User: How does a binder grip a site that mixes greasy side chains, exposed strand backbone and charges of both signs? The target is a DUF1330 domain-containing protein from Alphaproteobacteria, and the binder is an 88-residue helical minibinder.

Target: MPAYMISHVTVTNKEKFDSYFDKTRAVGAKYGAKPVAIGAQPKMLNGESDGHQMVVVAEFESMEALDTWHNSDEYQALVPLREEGSIQHMVAYEARPLPQAQ

Starting design: NKISKQQVLILYYQIKWMVLDVVDRHGGDEELEEKVAEALEEAYEEIVELGEGLTEEDVEEIFREALKSVLDEDIAEEAIREFLRRFR

In silico complex, binder last:
Amino acid sequence: MPAYMISHVTVTNKEKFDSYFDKTRAVGAKYGAKPVAIGAQPKMLNGESDGHQMVVVAEFESMEALDTWHNSDEYQALVPLREEGSIQHMVAYEARPLPQAQ
Amino acid sequence: NKISKQQVLILYYQIKWMVLDVVDRHGGDEELEEKVAEALEEAYEEIVELGEGLTEEDVEEIFREALKSVLDEDIAEEAIREFLRRFR
Repeated sequence: MPAYMISHVTVTNKEKFDSYFDKTRAVGAKYGAKPVAIGAQPKMLNGESDGHQMVVVAEFESMEALDTWHNSDEYQALVPLREEGSIQHMVAYEARPLPQAQ
Repeated sequence: NKISKQQVLILYYQIKWMVLDVVDRHGGDEELEEKVAEALEEAYEEIVELGEGLTEEDVEEIFREALKSVLDEDIAEEAIREFLRRFR
């Protein structure tokens, strides 16, 4: 069952966030992360904005794979860059297979 | 149609992720990836300095020329085609 890492991002220091972005892409690839989307300019359809300007979505084969990546020494070593370069709200969702249409 | 500075920043991250993924698939090493990232950052800075009045197509051409400066033309064009297919 796939899992999705969804991060809402505000870039506060571009140099440090760029370093985080480049390195976490390489680390994520080792753990099977696939890029799904990078979006901008949120359009609020309902509810209050959290103020973030950007969204990053990556897919993993499973929640176990996502957890392994997130808990890895390789990713955790990048957390200082993440915190120095941005404000991120990161969440993971496990996706259930939907019934197939006949 | 004119592109905003925020839209340029997002295009920069979208193209960088796609291009570095393409470079990985072609066996690029860390040194090549750093050169690509630097070329894209320099192109981003150029676009910001040019200011308002650029279209999305103008910005994409600036990124395309930056990629061609550090990658084989075939690889650069593959990366741009995949970017346009996926994010446009």

Expert: It has to cover nonpolar surface without stranding polar groups. Every structure and outcome here is computed, not measured. Mutations are always in the binder, and each trial is compared with the working design, the best so far.

User: Does S4E/Q14W help or hurt? S4 grazes target Q41, and Q14 hydrogen-bonds to the backbone of target I38.

Expert: Neither, as predicted, so the starting design stays. E4 finds no steady partner. W14 lies against I38 without the hydrogen bond, so packing may offset that loss.

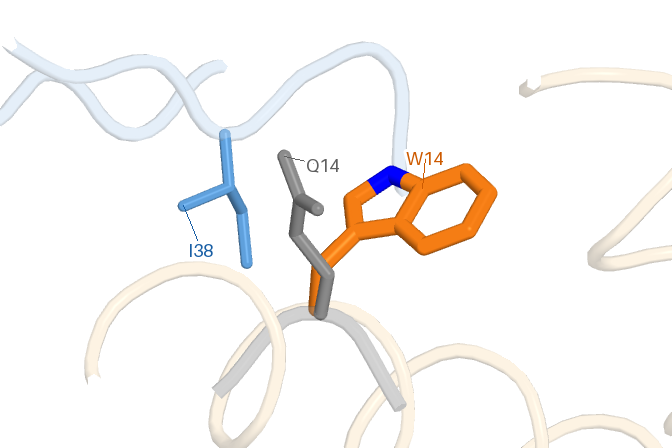
Q14W beside target I38, with the old side chain gray, the new one orange and target residues blue. Throughout, dashed lines are the polar contacts of just the one model drawn; a bond that most other predictions lack is treated as absent in the text.

User: In the binder's first helix, I10 touches target A40 and M54, while K16 rests on target F21 and salt-bridges D22. Does I10V/K16H strengthen or weaken binding?

Expert: It is predicted to weaken it. V10 keeps its neighbors and adds I38 and G39. H16 loses the salt bridge, the likelier cost, since histidine is shorter and mostly neutral.

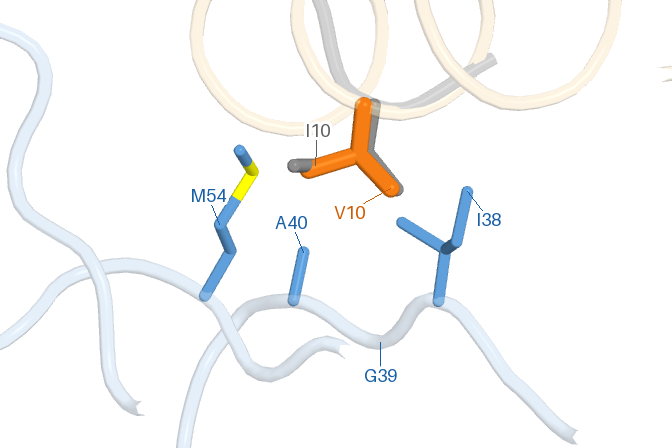
I10V with target I38, G39, A40 and M54.

User: Would you expect Y13P/R86A to help? Y13 sits among target F17, F21, I38 and M54 and hydrogen-bonds to D18; R86 hydrogen-bonds to the target's P35 backbone.

Expert: No, it should hinder engagement severely. No reliable bound arrangement emerges. Proline probably disrupts the helix as well as removing a well-packed ring.

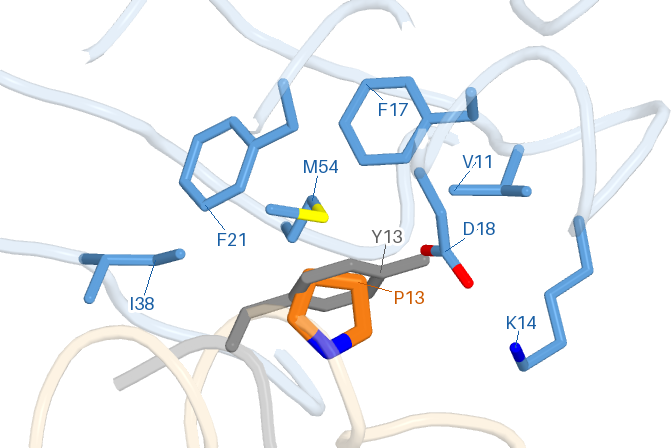
Y13P with target F17, D18, F21, I38 and M54.

User: Would skipping Y13A/W17L mean missing a better binder? Besides Y13, it replaces W17, which contacts target F21, R25, P35, I38, V56 and A58.

Expert: No, predicted binding falls sharply, again without a credible placement. Alanine suits helices, so lost aromatic bulk is the likely cause, though the two mutations cannot be separated.

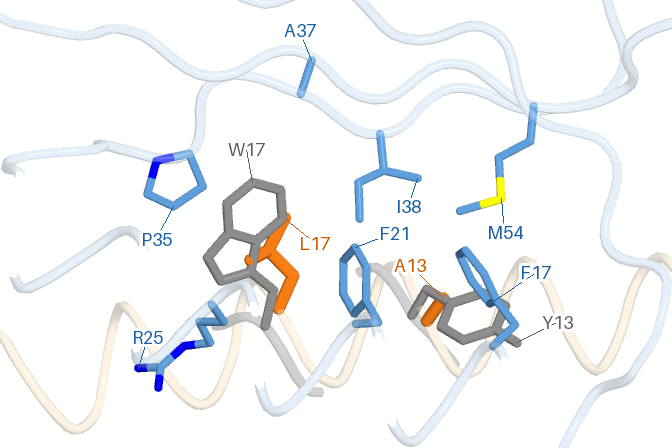
Y13A/W17L with target F17, F21, R25, P35, I38 and M54.

User: True or false: Q7L/K16Q boosts affinity. Q7 only brushes target Q41, and K16 pairs with target D22.

Expert: False; predicted affinity drops steeply, and the binder's position becomes uncertain. Glutamine cannot form the salt bridge, which again suggests that charge matters here, but L7 may contribute.

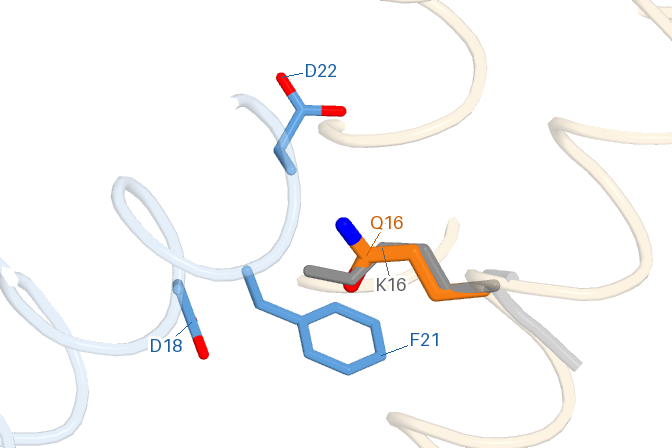
K16Q with target D18, F21 and D22.

User: Is binding worse or better with I10S/M18I? I10 lies on target A40 and M54, and M18 has no steady partner.

Expert: Better in the model, and this becomes the working design. S10 settles on target G39 and A40, I18 grazes P35, and binder S4 gains a hydrogen bond to Q41. A smaller residue may let the helix sit closer to the strand.

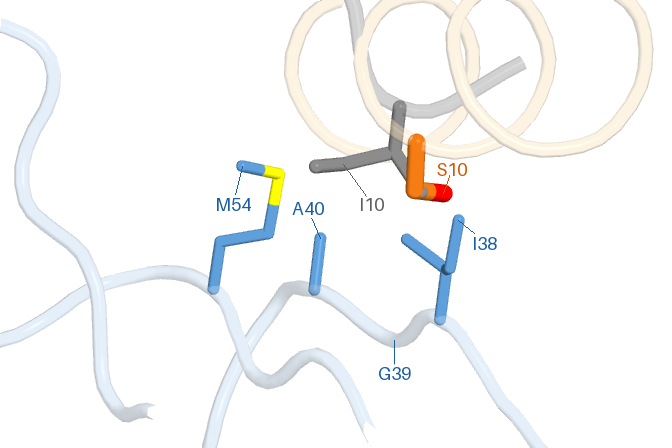
I10S with target I38, G39, A40 and M54.

User: E33, in the second helix, salt-bridges target R25, and R86 bonds to the target's P35 backbone. Does E33T/R86L help or hurt?

Expert: Neither; predicted binding holds level, and the pair is not kept. Both new residues lack steady target contacts, and binder Q7 leaves Q41. These polar links seem dispensable, perhaps because water replaces them easily.

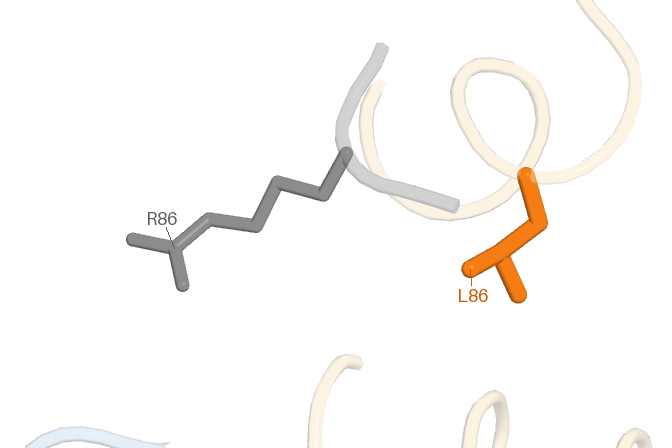
R86L, with the old binder laid onto the new pose and no target residue near enough to draw.

User: Does L9D/A37L strengthen or weaken binding? L9 lightly touches target K14, as A37 does target D22.

Expert: It is predicted to weaken it. L37 packs against D22, but D9 finds no partner, and binder Y12 and R86 lose their hydrogen bonds. Aspartate may be unwelcome near the target's nonpolar patch.

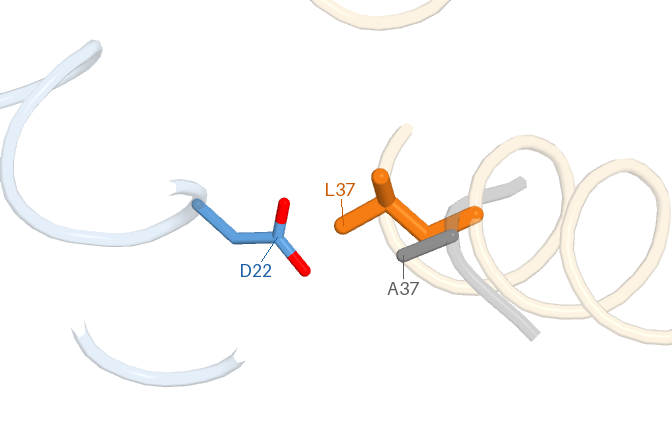
A37L beside target D22.

User: Would you expect Q6L/A37I to help? Q6 rests on target Q41, and A37 just reaches target D22.

Expert: Yes, it should help, and both mutations carry forward. L6 spreads across target A40, Q41, Q53 and M54, binder L9 gains M54, and I37 meets D22. Leucine at 37 also met D22, so the wider burial around L6 is the more plausible source.

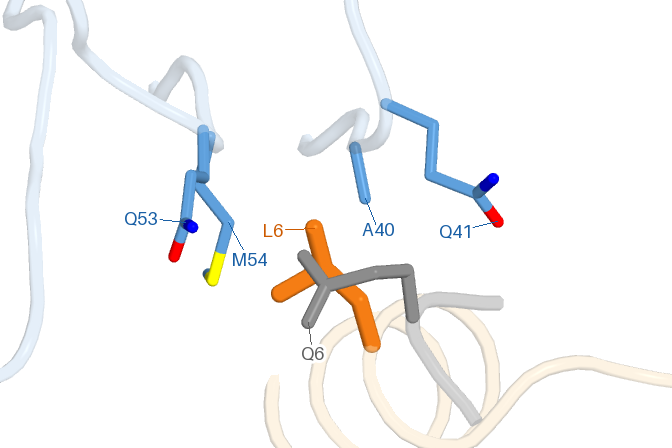
Q6L with target A40, Q41, Q53 and M54.

User: Would skipping L6I/Y12D mean missing a better binder? L6 covers that patch, and Y12 hydrogen-bonds to target D18.

Expert: No, modelled binding declines greatly. I6 no longer reaches M54. D12 gains a salt bridge with target K14 but sits near the negative D18. Repulsion and poorer packing could both contribute.

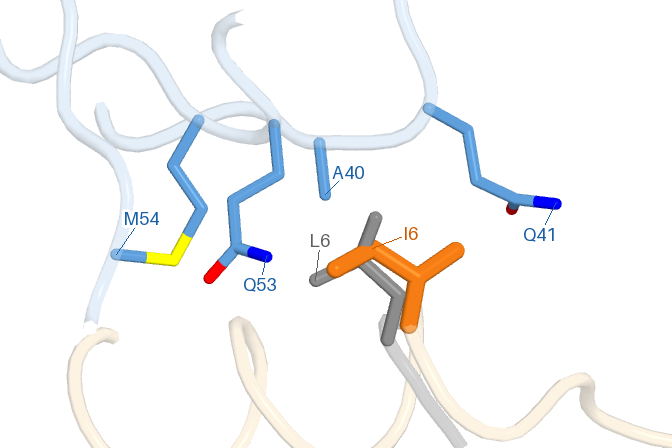
L6I with target A40, Q41, Q53 and M54.

User: True or false: Q14F/R25E boosts affinity. Q14 bonds to the target's I38 backbone, while the binder's own R25 has no steady partner.

Expert: True, predicted affinity rises, giving a new working design. F14 lies along target P35, V36, A37 and I38, and binder S10 packs on I38 through A40. E25 only skims target K34. Covering the strand probably outweighs the lost hydrogen bond; the bulkier tryptophan reached only I38 in the starting design.

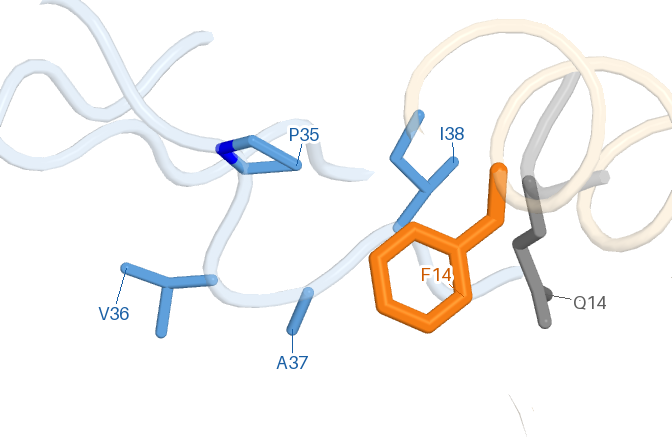
Q14F with target P35, V36, A37 and I38.

User: Is binding worse or better with L9H/S10T? L9 now touches target K14 and M54, and S10 touches target I38, G39 and A40.

Expert: Much worse, by prediction. T10 keeps the same neighbors, but H9 loses its contacts and binder Y13 leaves M54. Polar histidine may cover M54 poorly, or threonine's extra methyl may shift the helix.

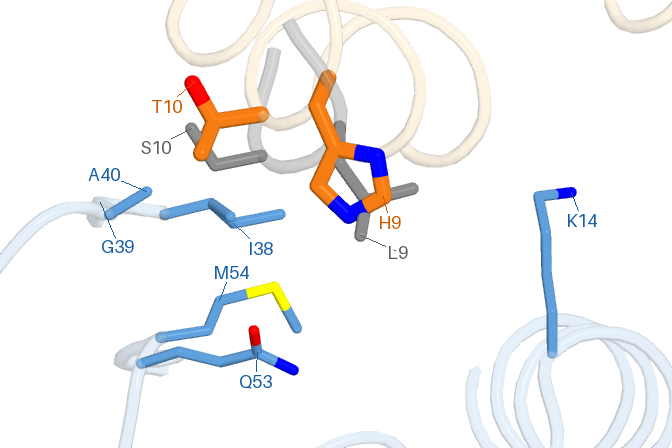
L9H/S10T with target K14, I38, G39, A40 and M54.

User: Does L9F/S10G, replacing those same residues, help or hurt?

Expert: It hurts predicted binding. F9 reaches target V11 and M54, but G10 makes only glancing contacts, and binder F14 loses P35 through A37. Glycine may loosen the helix, or the larger ring may tilt it.

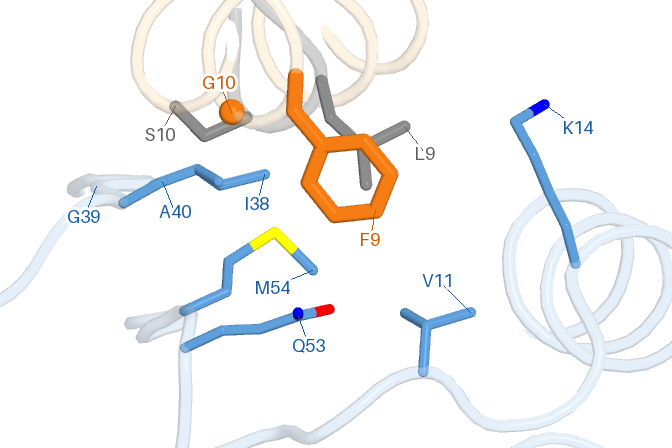
L9F/S10G with target V11, K14, I38, G39, A40 and M54.

User: Does Y13W/E41D strengthen or weaken binding? Y13 packs on target F17, F21 and M54 and bonds to D18, while E41 sits near that same negative D18.

Expert: It is predicted to weaken it greatly. W13 keeps the hydrogen bond and adds V11, and D41 is clear of the target. However, binder L9 loses M54, and S10 loses I38 and G39. The larger ring may push its neighbors away.

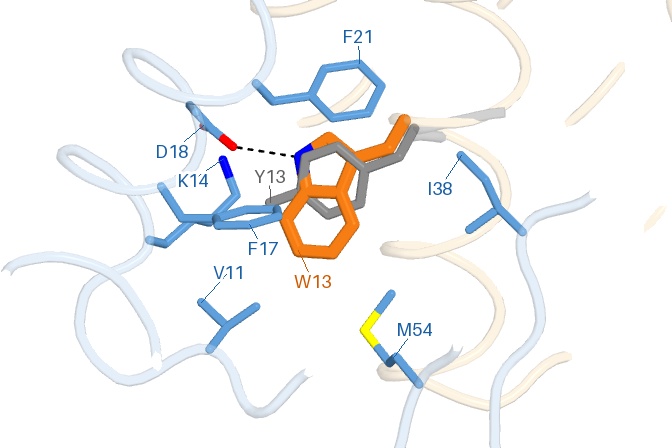
Y13W with target V11, F17, D18, F21 and M54.

User: Would you expect K16R/D21V to help? K16 salt-bridges target D22, and D21 salt-bridges target R25.

Expert: No, it should hinder engagement badly. R16 pairs with both D18 and D22, but V21 gives up the bridge to R25, and binder L6, S10 and F14 each shed a contact. Positive charge at 16 seems insufficient: arginine's shape or the loss of D21 may unseat the helix.

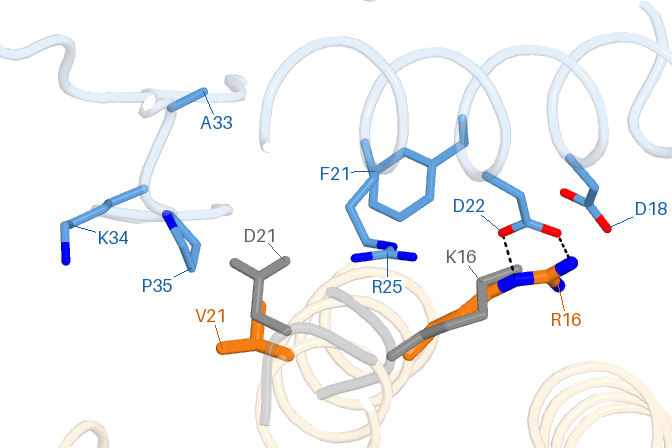
K16R/D21V with target D18, F21, D22 and R25.

User: Would skipping L9W/F14S mean missing a better binder? L9 contacts target K14 and M54, and F14 covers target P35 through I38.

Expert: No, predicted binding declines. W9 touches V11 and Q53 instead, S14 merely brushes I38, and binder L6 loses A40 and Q53. Uncovering the strand is a likely cost, possibly compounded by bulk at 9.

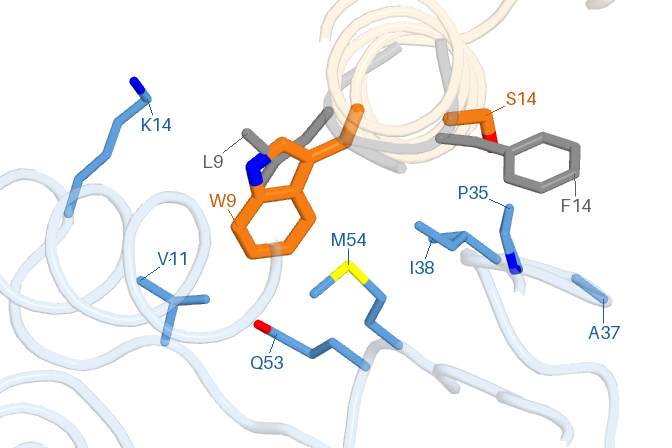
L9W/F14S with target V11, P35, A37, I38, Q53 and M54.

User: Which design is best overall?

Expert: The one combining I10S/M18I, Q6L/A37I and Q14F/R25E. It is predicted to bind far better than the start, with a confidently modelled interface.

Final design: NKISKLQVLSLYYFIKWIVLDVVDEHGGDEELEEKVIEALEEAYEEIVELGEGLTEEDVEEIFREALKSVLDEDIAEEAIREFLRRFR

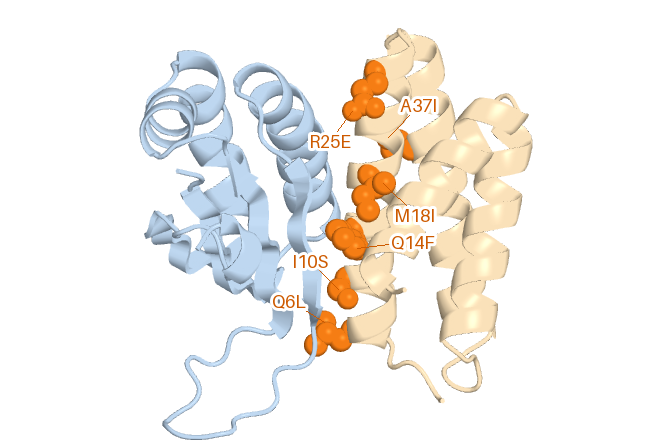
The final complex, with the target pale blue, the binder pale orange and the changed side chains as orange spheres.

User: What does this target want from a binder?

Expert: Mutations came in pairs, so individual preferences are inferences. The predictions favor a helix with Y13 and W17 around target F21, leucines at 6 and 9 near target Q53 and M54, a small serine at 10 against target G39, and phenylalanine at 14 along the target's P35 to I38. Alongside these, they favor K16 facing target D22 and probably D21 facing target R25, while binder E33 and R86 look optional.

They disfavor shrinking the central aromatics, proline or tryptophan at 13, polar or oversized residues at 9, neutral residues at 16, and an added acid beside target D18. An extra contact seems of little use when neighboring residues lose theirs.